# Designing a minibinder against a putative GAF sensor protein

The target is a putative GAF sensor protein from Acidobacteriota.

Target sequence: MLAASRIDEVRQAVAELAQAAPTARDLMQQMVKALHERMLKYNWVGFYLLEPGADPPVLVLGAFEGAMTPHTRIPLNQGICGAAASSGRTVVVDDVSKDPRYLACSLETKSEIVVPVFVQGKVVGELDIDSHFSSAFTLEHQELVQYCAMLVGTKLEASGR

Starting binder sequence: NRRDRLSPAERAELARRIRSLPPDEVEALANYYRDSRRRAGLPPSPAEGAGALEELLRAIAEIPEDALAPFGRSALDMLRRLQ

Predicted structure:
Amino acid sequence: MLAASRIDEVRQAVAELAQAAPTARDLMQQMVKALHERMLKYNWVGFYLLEPGADPPVLVLGAFEGAMTPHTRIPLNQGICGAAASSGRTVVVDDVSKDPRYLACSLETKSEIVVPVFVQGKVVGELDIDSHFSSAFTLEHQELVQYCAMLVGTKLEASGR
Amino acid sequence: NRRDRLSPAERAELARRIRSLPPDEVEALANYYRDSRRRAGLPPSPAEGAGALEELLRAIAEIPEDALAPFGRSALDMLRRLQ
């Protein structure tokens, strides 16, 4: 029962979305909506995708839910998103006010997670979630968000879109 | 800011929605309220030791209009979007 919390329900919901969605684009749109609507602490949820052929590389905002952001294009050398894409690793920031990489999007954001999306071992984008709550992304939340990013990567590999 | 101000009906709605939350989410909102007070330059809430739910319900009933209106509006917006 304790482990059958909201996270377990959301994990099942996103798995069903991945099975049903006809394209990765549809999956990303449905997924950001589901995450944003079901998780109190997921106050902004968005995907950034690497723009094909861009030199230097740049992440471009795709599907998102939450307030508009000025950061619609993010170079890989900037921000927490840039750090995650460059390293190919999940980046969790428990307090953005103490992290010099944070690109100020909203004065209300206190913590952030960025999880790379992989296709065939290469980063193609990332799932970015901002929270108005400090230290929102505990291990179980990290595992959920990593699962979501993996579902999108699998869908991209299958469809190519 | 007057645009952030909650009407009496909105304050009642916020209270109802908070009462329906799991304890961990009530605690999260209480911490958010405490942070909002700090950012507004206010001292700790007089109800801070009473428990998260009691503190929030008192806050909604007693919120000074200007200093904490952003907290109330933000909290209501968050709870309205939850499934």
């Amino acid at each position: 029962m304790l482990a059958a919390s909201r996270i377990d329900e959301v994990r099942q919901a996103v798995a069903e979305l991945a099975q049903a969605a006809p394209t990765a684009r549809d999956l990303m749109q449905q997924m950001v909506k589901a995450l944003h609507e079901r998780m109190l602490k997921y106050n902004w949820v968005g995907f950034y995708l690497l723009e094909p052929g861009a030199d230097p590389p740049v992440l471009v905002l795709g599907a998102f839910e939450g307030a508009m952001t000025p950061h619609t294009r993010i170079p890989l050398n900037q921000g927490i998103c840039g750090a995650a894409a460059s390293s190919g690793r999940t980046v969790v920031v428990d307090d953005v006010s103490k992290d010099p990489r944070y690109l100020a999007c909203s004065l209300e954001t206190k913590s952030e997670i960025v999880v790379p999306v992989f296709v065939q071992g290469k980063v193609v984008g990332e799932l970015d979630i901002d929270s108005h709550f400090s230290s929102a992304f505990t291990l179980e939340h990290q595992e959920l968000v990593q699962y979501c990013a993996m579902l999108v990567g699998t869908k991209l590999e299958a469809s190519g879109r | 800011n007057r645009r952030d101000r909650l009407s009496p009906a909105e304050r009642a709605e916020l209270a109802r929605r908070i009462r329906s939350l799991p304890p961990d989410e009530v605690e999260a909102l209480a911490n958010y309220y405490r942070d909002s007070r700090r950012r507004a330059g206010l001292p700790p809430s007089p109800a801070e030791g009473a428990g998260a739910l009691e503190e929030l319900l008192r806050a909604i009933a007693e919120i000074p209009e200007d200093a904490l209106a952003p907290f109330g509006r933000s909290a209501l917006d968050m709870l309205r979007r939850l499934q």

All structures and outcomes here are computed, and none has been measured in an experiment.

## 1. Variant D4Y/E48P/I60V/Q83R

The model suggests that D4→Y/E48→P/I60→V/Q83→R leaves affinity far lower than in the starting design, our first baseline. Binder positions 4, 48 and 60 have no steady target contact before or after. At the C-terminus, R83 keeps the packing and backbone hydrogen bond that Q83 makes with target E37 and trades another hydrogen bond for a salt bridge, but it sits near the like charge of target R38. Binder E25 also loses its salt bridge to target R6. These shifts do not clearly explain so large a drop.

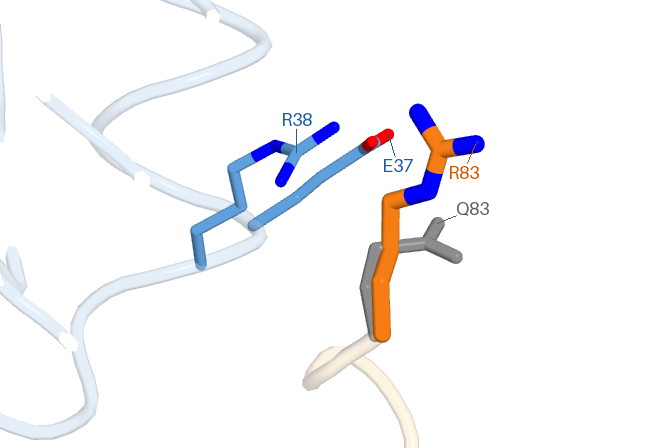
Q83→R beside target E37 and R38, with the old side chain gray, the new one orange and target residues blue. Throughout, dashed lines are the polar contacts of just the one model drawn; some don't hold up in repeat predictions, and the text doesn't count them.

## 2. Variant A28V/R39E/L79F/R81Y

Introduced into the binder, A28→V/R39→E/L79→F/R81→Y gives a severely compromised predicted affinity, with no reliable binding pose. In the baseline's helix 2, A28 rests on target F133 and R39 lies near the like-charged target K110. In helix 4, L79 grazes target L40, and R81 hydrogen-bonds to the backbone of target H36, M39 and L40. Three larger hydrophobic or aromatic side chains may fit poorly, but none is tested alone.

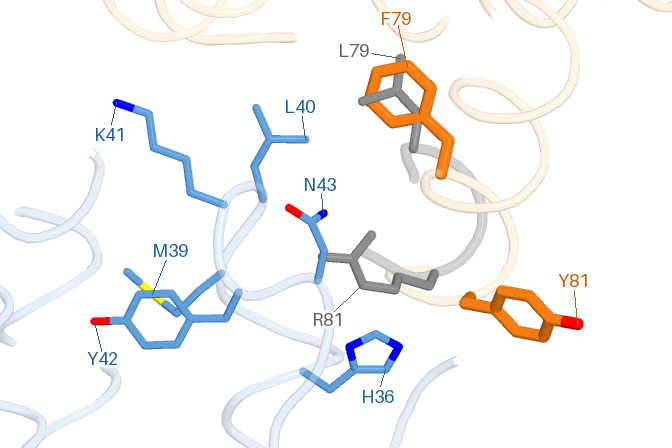
R81→Y and L79→F near target H36, M39 and L40, overlaid on the baseline's pose.

## 3. Variant M78T/L82K/Q83R

The M78→T/L82→K/Q83→R mutation sharply compromises predicted affinity, and the model cannot place the binder with confidence. Binder M78 normally packs against target L40, H132 and F133, and L82 against target R38, M39 and L40. A short threonine and a charged lysine probably cover this largely hydrophobic patch poorly.

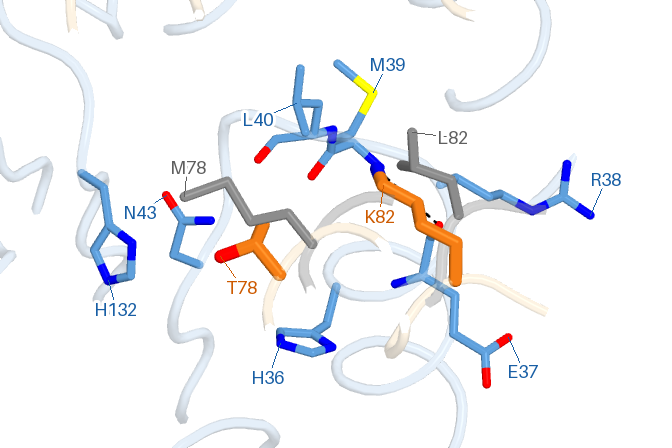
M78→T and L82→K with target R38, M39, L40 and H132.

## 4. Variant Y32F/D35A/M78K

In silico, Y32→F/D35→A/M78→K should lower affinity greatly, and no dependable pose emerges. Binder Y32, which lies on target F133, loses its hydroxyl, while D35, which only brushes target K110, loses its charge. Lysine at 78 seems the likeliest problem, since it brings a charge between target L40 and F133.

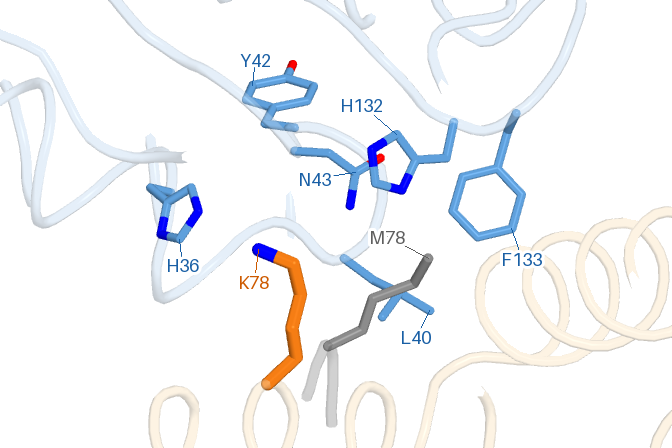
M78→K among target L40, H132 and F133.

## 5. Variant A28F/L29I/D35E/L79F

For the A28→F/L29→I/D35→E/L79→F variant, the interface is predicted to bind much worse, and its geometry is uncertain. Binder A28 and L29 both lean on target F133, whereas D35 and L79 hardly reach the target. A bulky ring at 28 may crowd F133, and β-branched isoleucine suits a helix less well than leucine.

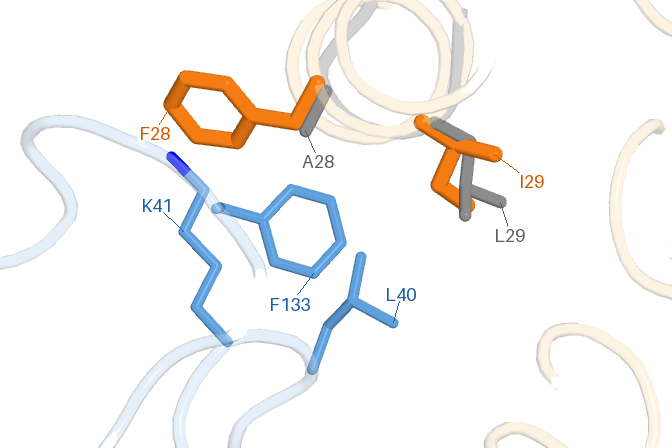
A28→F and L29→I near target L40, K41 and F133, superimposed on the baseline's pose.

## 6. Variant L29I/S74R/R81K/L82R

The model suggests that L29→I/S74→R/R81→K/L82→R leaves affinity far lower, without a trustworthy pose. Position 29 is again altered beside target F133, and S74, which skims target H132, becomes long and charged. Lysine keeps the charge at 81 but cannot copy arginine's hydrogen-bond geometry. Arginine at 82 may both spoil packing on target L40 and repel target R38.

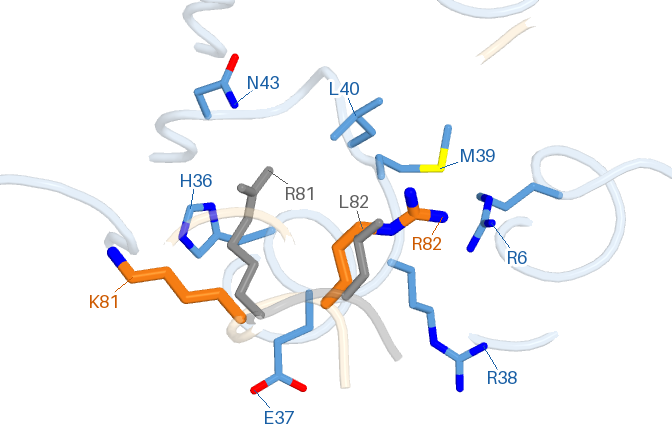
R81→K and L82→R near target H36, R38 and L40, overlaid on the baseline's pose.

## 7. Variant D35E/S45D/M78F/R81K

Introduced into the binder, D35→E/S45→D/M78→F/R81→K gives a greatly weakened predicted affinity and no settled pose. Binder D35 is peripheral, and S45 lies in a loop without steady target contact. Phenylalanine keeps 78 hydrophobic, but its rigid ring may not fit where methionine bends between target L40 and F133. R81→K could contribute too. The starting design remains the baseline.

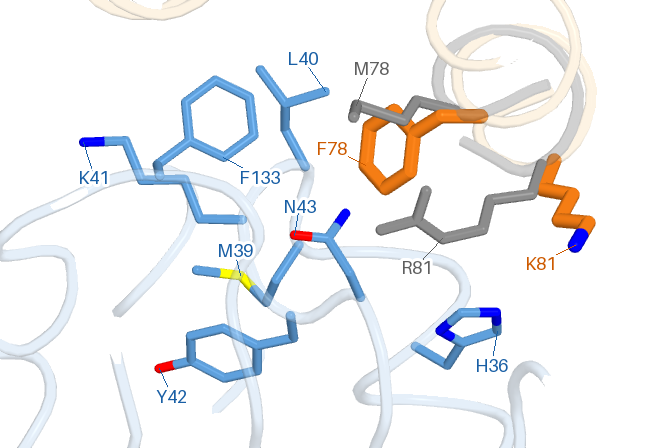
R81→K and M78→F near target H36, L40 and F133, placed on the baseline's pose.

## 8. Variant A12E/E25D/P70K/Q83R

The A12→E/E25→D/P70→K/Q83→R mutation boosts predicted affinity, and all four substitutions enter the baseline. Position 12 stays clear of the target. D25 still packs on target L40 but lacks the salt bridge to target R6, and M78 loses contact with target H132. R83 keeps its packing and backbone bond to target E37, loses glutamine's other hydrogen bond, and lies near target R38. K70 just reaches target E108.

The contacts do not explain the gain, though removing a proline may steady helix 4. Q83→R also appears in variant 1, so it does not decide the outcome by itself.

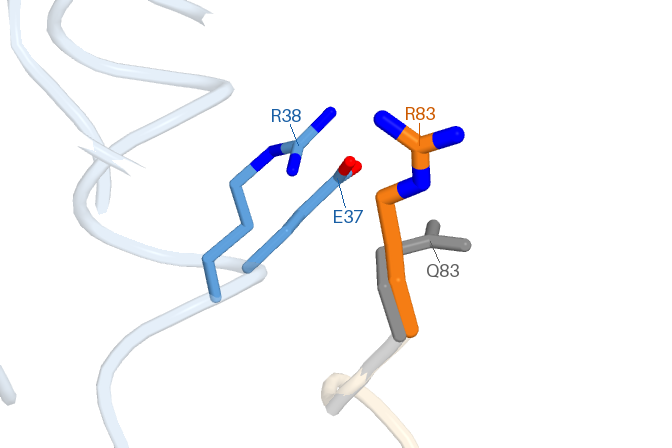
Q83→R next to target E37 and R38.

## 9. Variant M78V/R81G/R83H

In silico, M78→V/R81→G/R83→H should lower affinity steeply from the new baseline, with no confident placement of the binder. Valine probably cannot span target L40 and F133 as M78 does. Glycine removes the R81 side chain, whose backbone partners now include target Y42, and may loosen the helix. Histidine alters the residue lying against target E37.

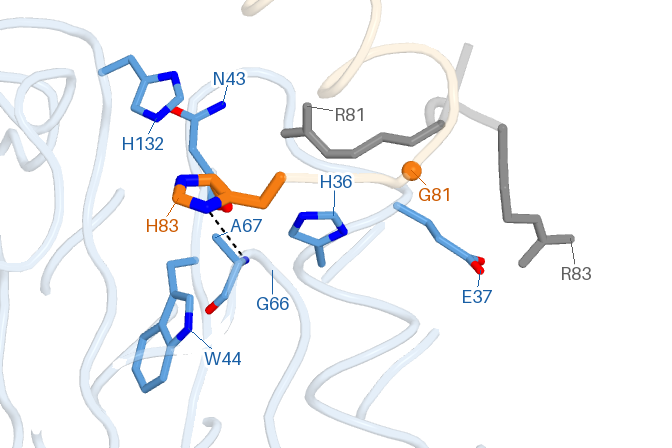
R81→G and R83→H with target H36, E37 and N43.

## 10. Variant D25Y/Y32R/S74A/L79M

For the D25→Y/Y32→R/S74→A/L79→M variant, the interface is expected to bind far worse, and no clear pose is found. Binder S74 and L79 only graze target E108 and L40, respectively. The other substitutions look more disruptive: tyrosine adds bulk where D25 meets target L40, and arginine replaces the ring that packs on target H132 and F133.

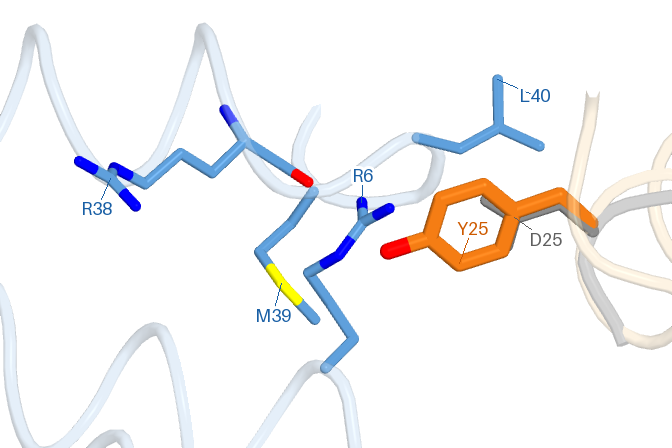
D25→Y near target R6 and L40, overlaid on the baseline's pose.

## 11. Variant Y32G/D35Y/R81E/R83N

The model suggests that Y32→G/D35→Y/R81→E/R83→N leaves affinity much lower, with the binding mode unresolved. Glycine strips away the ring facing target H132 and F133 and may destabilize helix 2, a plausible cause. However, the variant also adds bulk near target K110, reverses the charge beside target H36 and shortens the side chain against target E37.

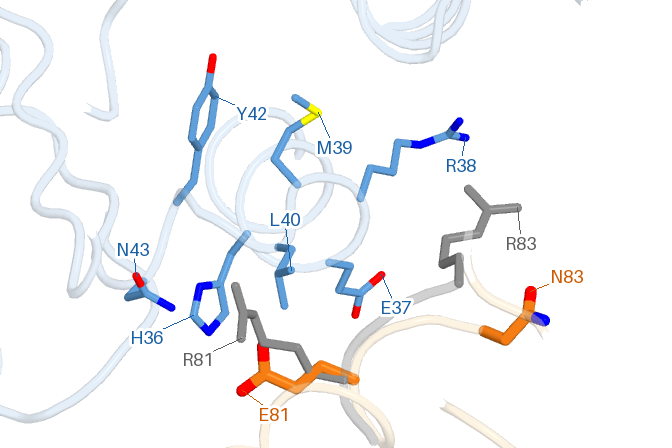
R81→E and R83→N near target H36, E37 and R38, superimposed on the baseline's pose.

## 12. Variant D25E/A28V/L79F/L82F

Introduced into the binder, D25→E/A28→V/L79→F/L82→F gives a heavily compromised predicted affinity and no credible pose. E25 merely restores the starting residue. The others enlarge side chains around the hydrophobic patch: 28 against target F133, and 79 and 82 by target L40. Crowding is a reasonable inference.

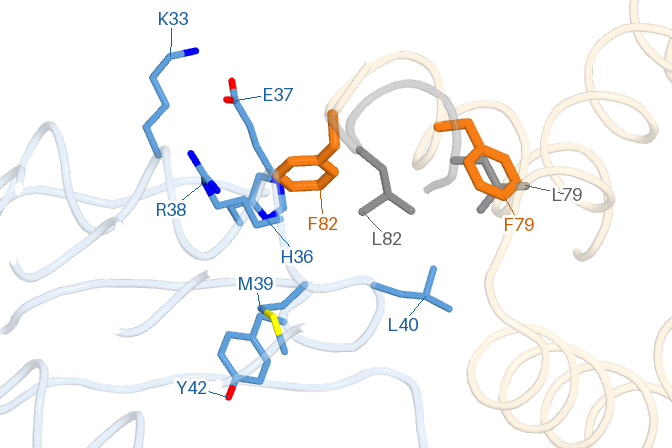
L82→F and L79→F near target R38, M39 and L40, placed on the baseline's pose.

## 13. Variant K70R/M78D/L79Q/R81K

The K70→R/M78→D/L79→Q/R81→K mutation drastically reduces predicted affinity, leaving the pose undetermined. The binder keeps its positive charges at 70, near target E108, and at 81, near target H36. Positions 78 and 79, however, turn polar beside target L40. Burying an aspartate against L40 and F133 is likely to be especially costly.

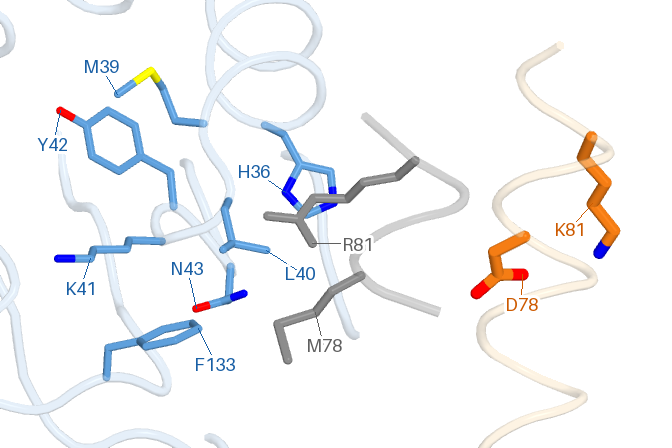
R81→K and M78→D near target H36, L40 and F133, overlaid on the baseline's pose.

## 14. Variant A28Q/Y32F/R83Q

In silico, A28→Q/Y32→F/R83→Q should lower affinity markedly, and the model offers no firm pose. Glutamine at 83, against target E37, is the starting residue, so suspicion falls on helix 2. Position 28 may lack room beside target F133, or the Y32 hydroxyl may matter in a way the contacts do not reveal.

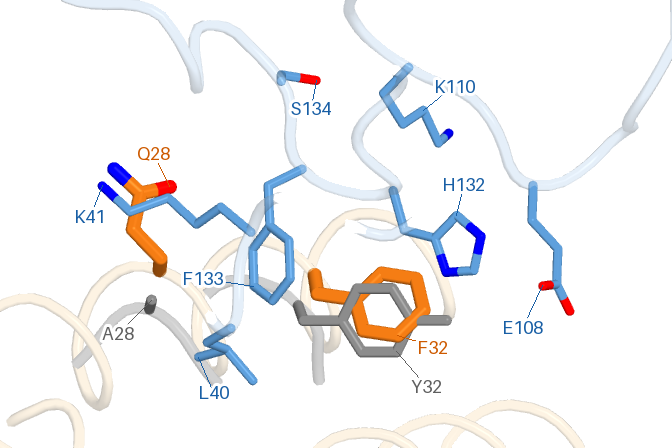
Y32→F and A28→Q with target L40, H132 and F133.

## 15. Variant E10D/D25E/R81K/L82R

For the E10→D/D25→E/R81→K/L82→R variant, the interface is predicted to bind much worse, with no reliable arrangement. Binder E10 has no steady target contact, and 25 reverts to glutamate beside target L40. The substitutions at 81 and 82 repeat those of variant 6, again putting a positive charge where leucine packs on target R38 and L40. The baseline is still variant 8.

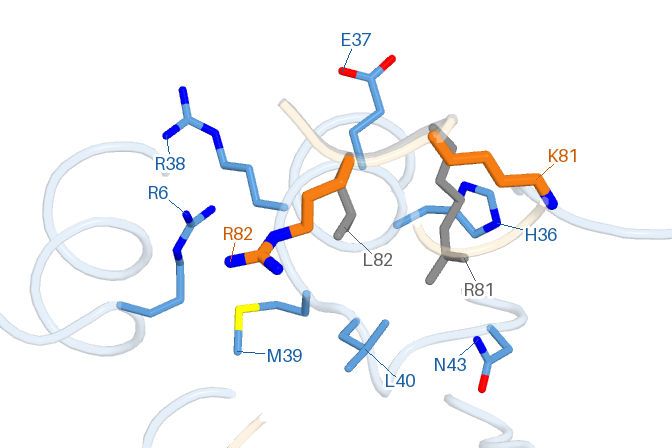
R81→K and L82→R with target H36, R38 and L40.

## 16. Variant D35E/L68M/S74N

The model suggests that D35→E/L68→M/S74→N leaves affinity higher, and this variant becomes the baseline. Where D35 only brushes target K110, the longer E35 packs on it and hydrogen-bonds to target S134. N74 turns serine's glancing contact with target E108 into a hydrogen bond, and binder R39 now packs on target K110. Loop position 68 stays out of contact.

Slightly longer polar side chains appear to suit this edge of the site. D35→E is also present in variants 5 and 7, so it cannot guarantee a gain.

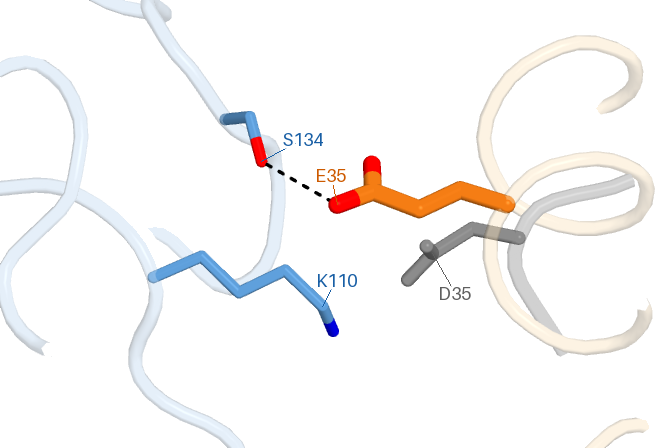
D35→E with target K110 and S134.

## 17. Variant S36R/R39E/I60V/R81E

Introduced into the binder, S36→R/R39→E/I60→V/R81→E gives an improved predicted affinity, and all four substitutions are kept. E39 forms a salt bridge with target K110, where arginine had packed against a like charge. This may drive the gain, although R36, with no steady contact as serine, brings a new positive charge near K110. Position 60 remains off the interface.

E81 gives up arginine's packing on target H36 and its bonds to the target backbone, retaining a hydrogen bond to H36. That network is therefore dispensable here. Binder M78 regains target H132 but leaves L40, and E35 stops packing on K110. R39→E and R81→E each occurred in an earlier losing variant, so a poor combination does not rule out its parts.

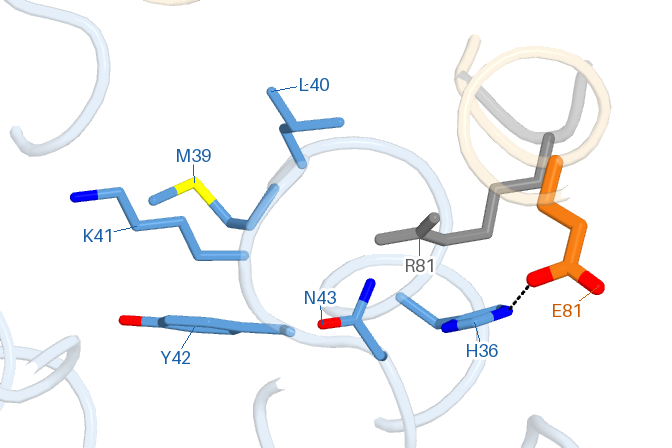
R81→E near target H36, M39, L40 and Y42.

## What the predictions favor

The best design combines variants 8, 16 and 17. It is predicted to bind far better than the start, with a confidently modelled interface.

Final binder sequence: NRRDRLSPAEREELARRIRSLPPDDVEALANYYRERRREAGLPPSPAEGAGALEELLRAVAEIPEDAMAKFGRNALDMLRELR

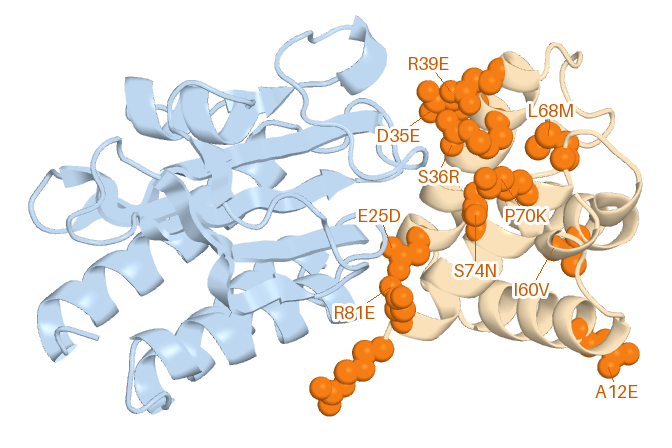
The final complex, with the target pale blue, the binder pale orange and side chains that differ from the start as orange spheres.

The predictions favor a preserved hydrophobic center: aromatic Y32 and flexible M78 against target H132 and F133, and L82 against target L40. Every variant that alters these positions, or A28, L29 or L79, fares far worse, although always alongside other substitutions.

Around that center, they favor polar side chains matched to the target. Acidic E39 pairs with target K110, and E35 hydrogen-bonds to target S134. K70 and N74 engage target E108 through a salt bridge and a hydrogen bond. D25 packs on target L40 and, in the final model, forms a salt bridge with target R6. E81 hydrogen-bonds to target H36, while residue 83 holds target E37 through its backbone and packing.

The changes to avoid appear to be extra bulk at 28 or 79, loss of tyrosine at 32, and charged, shortened or aromatic replacements at 78 or 82. Lysine at 81 occurs only in losing variants. No substitution is tested alone, so these preferences remain inferences from combinations.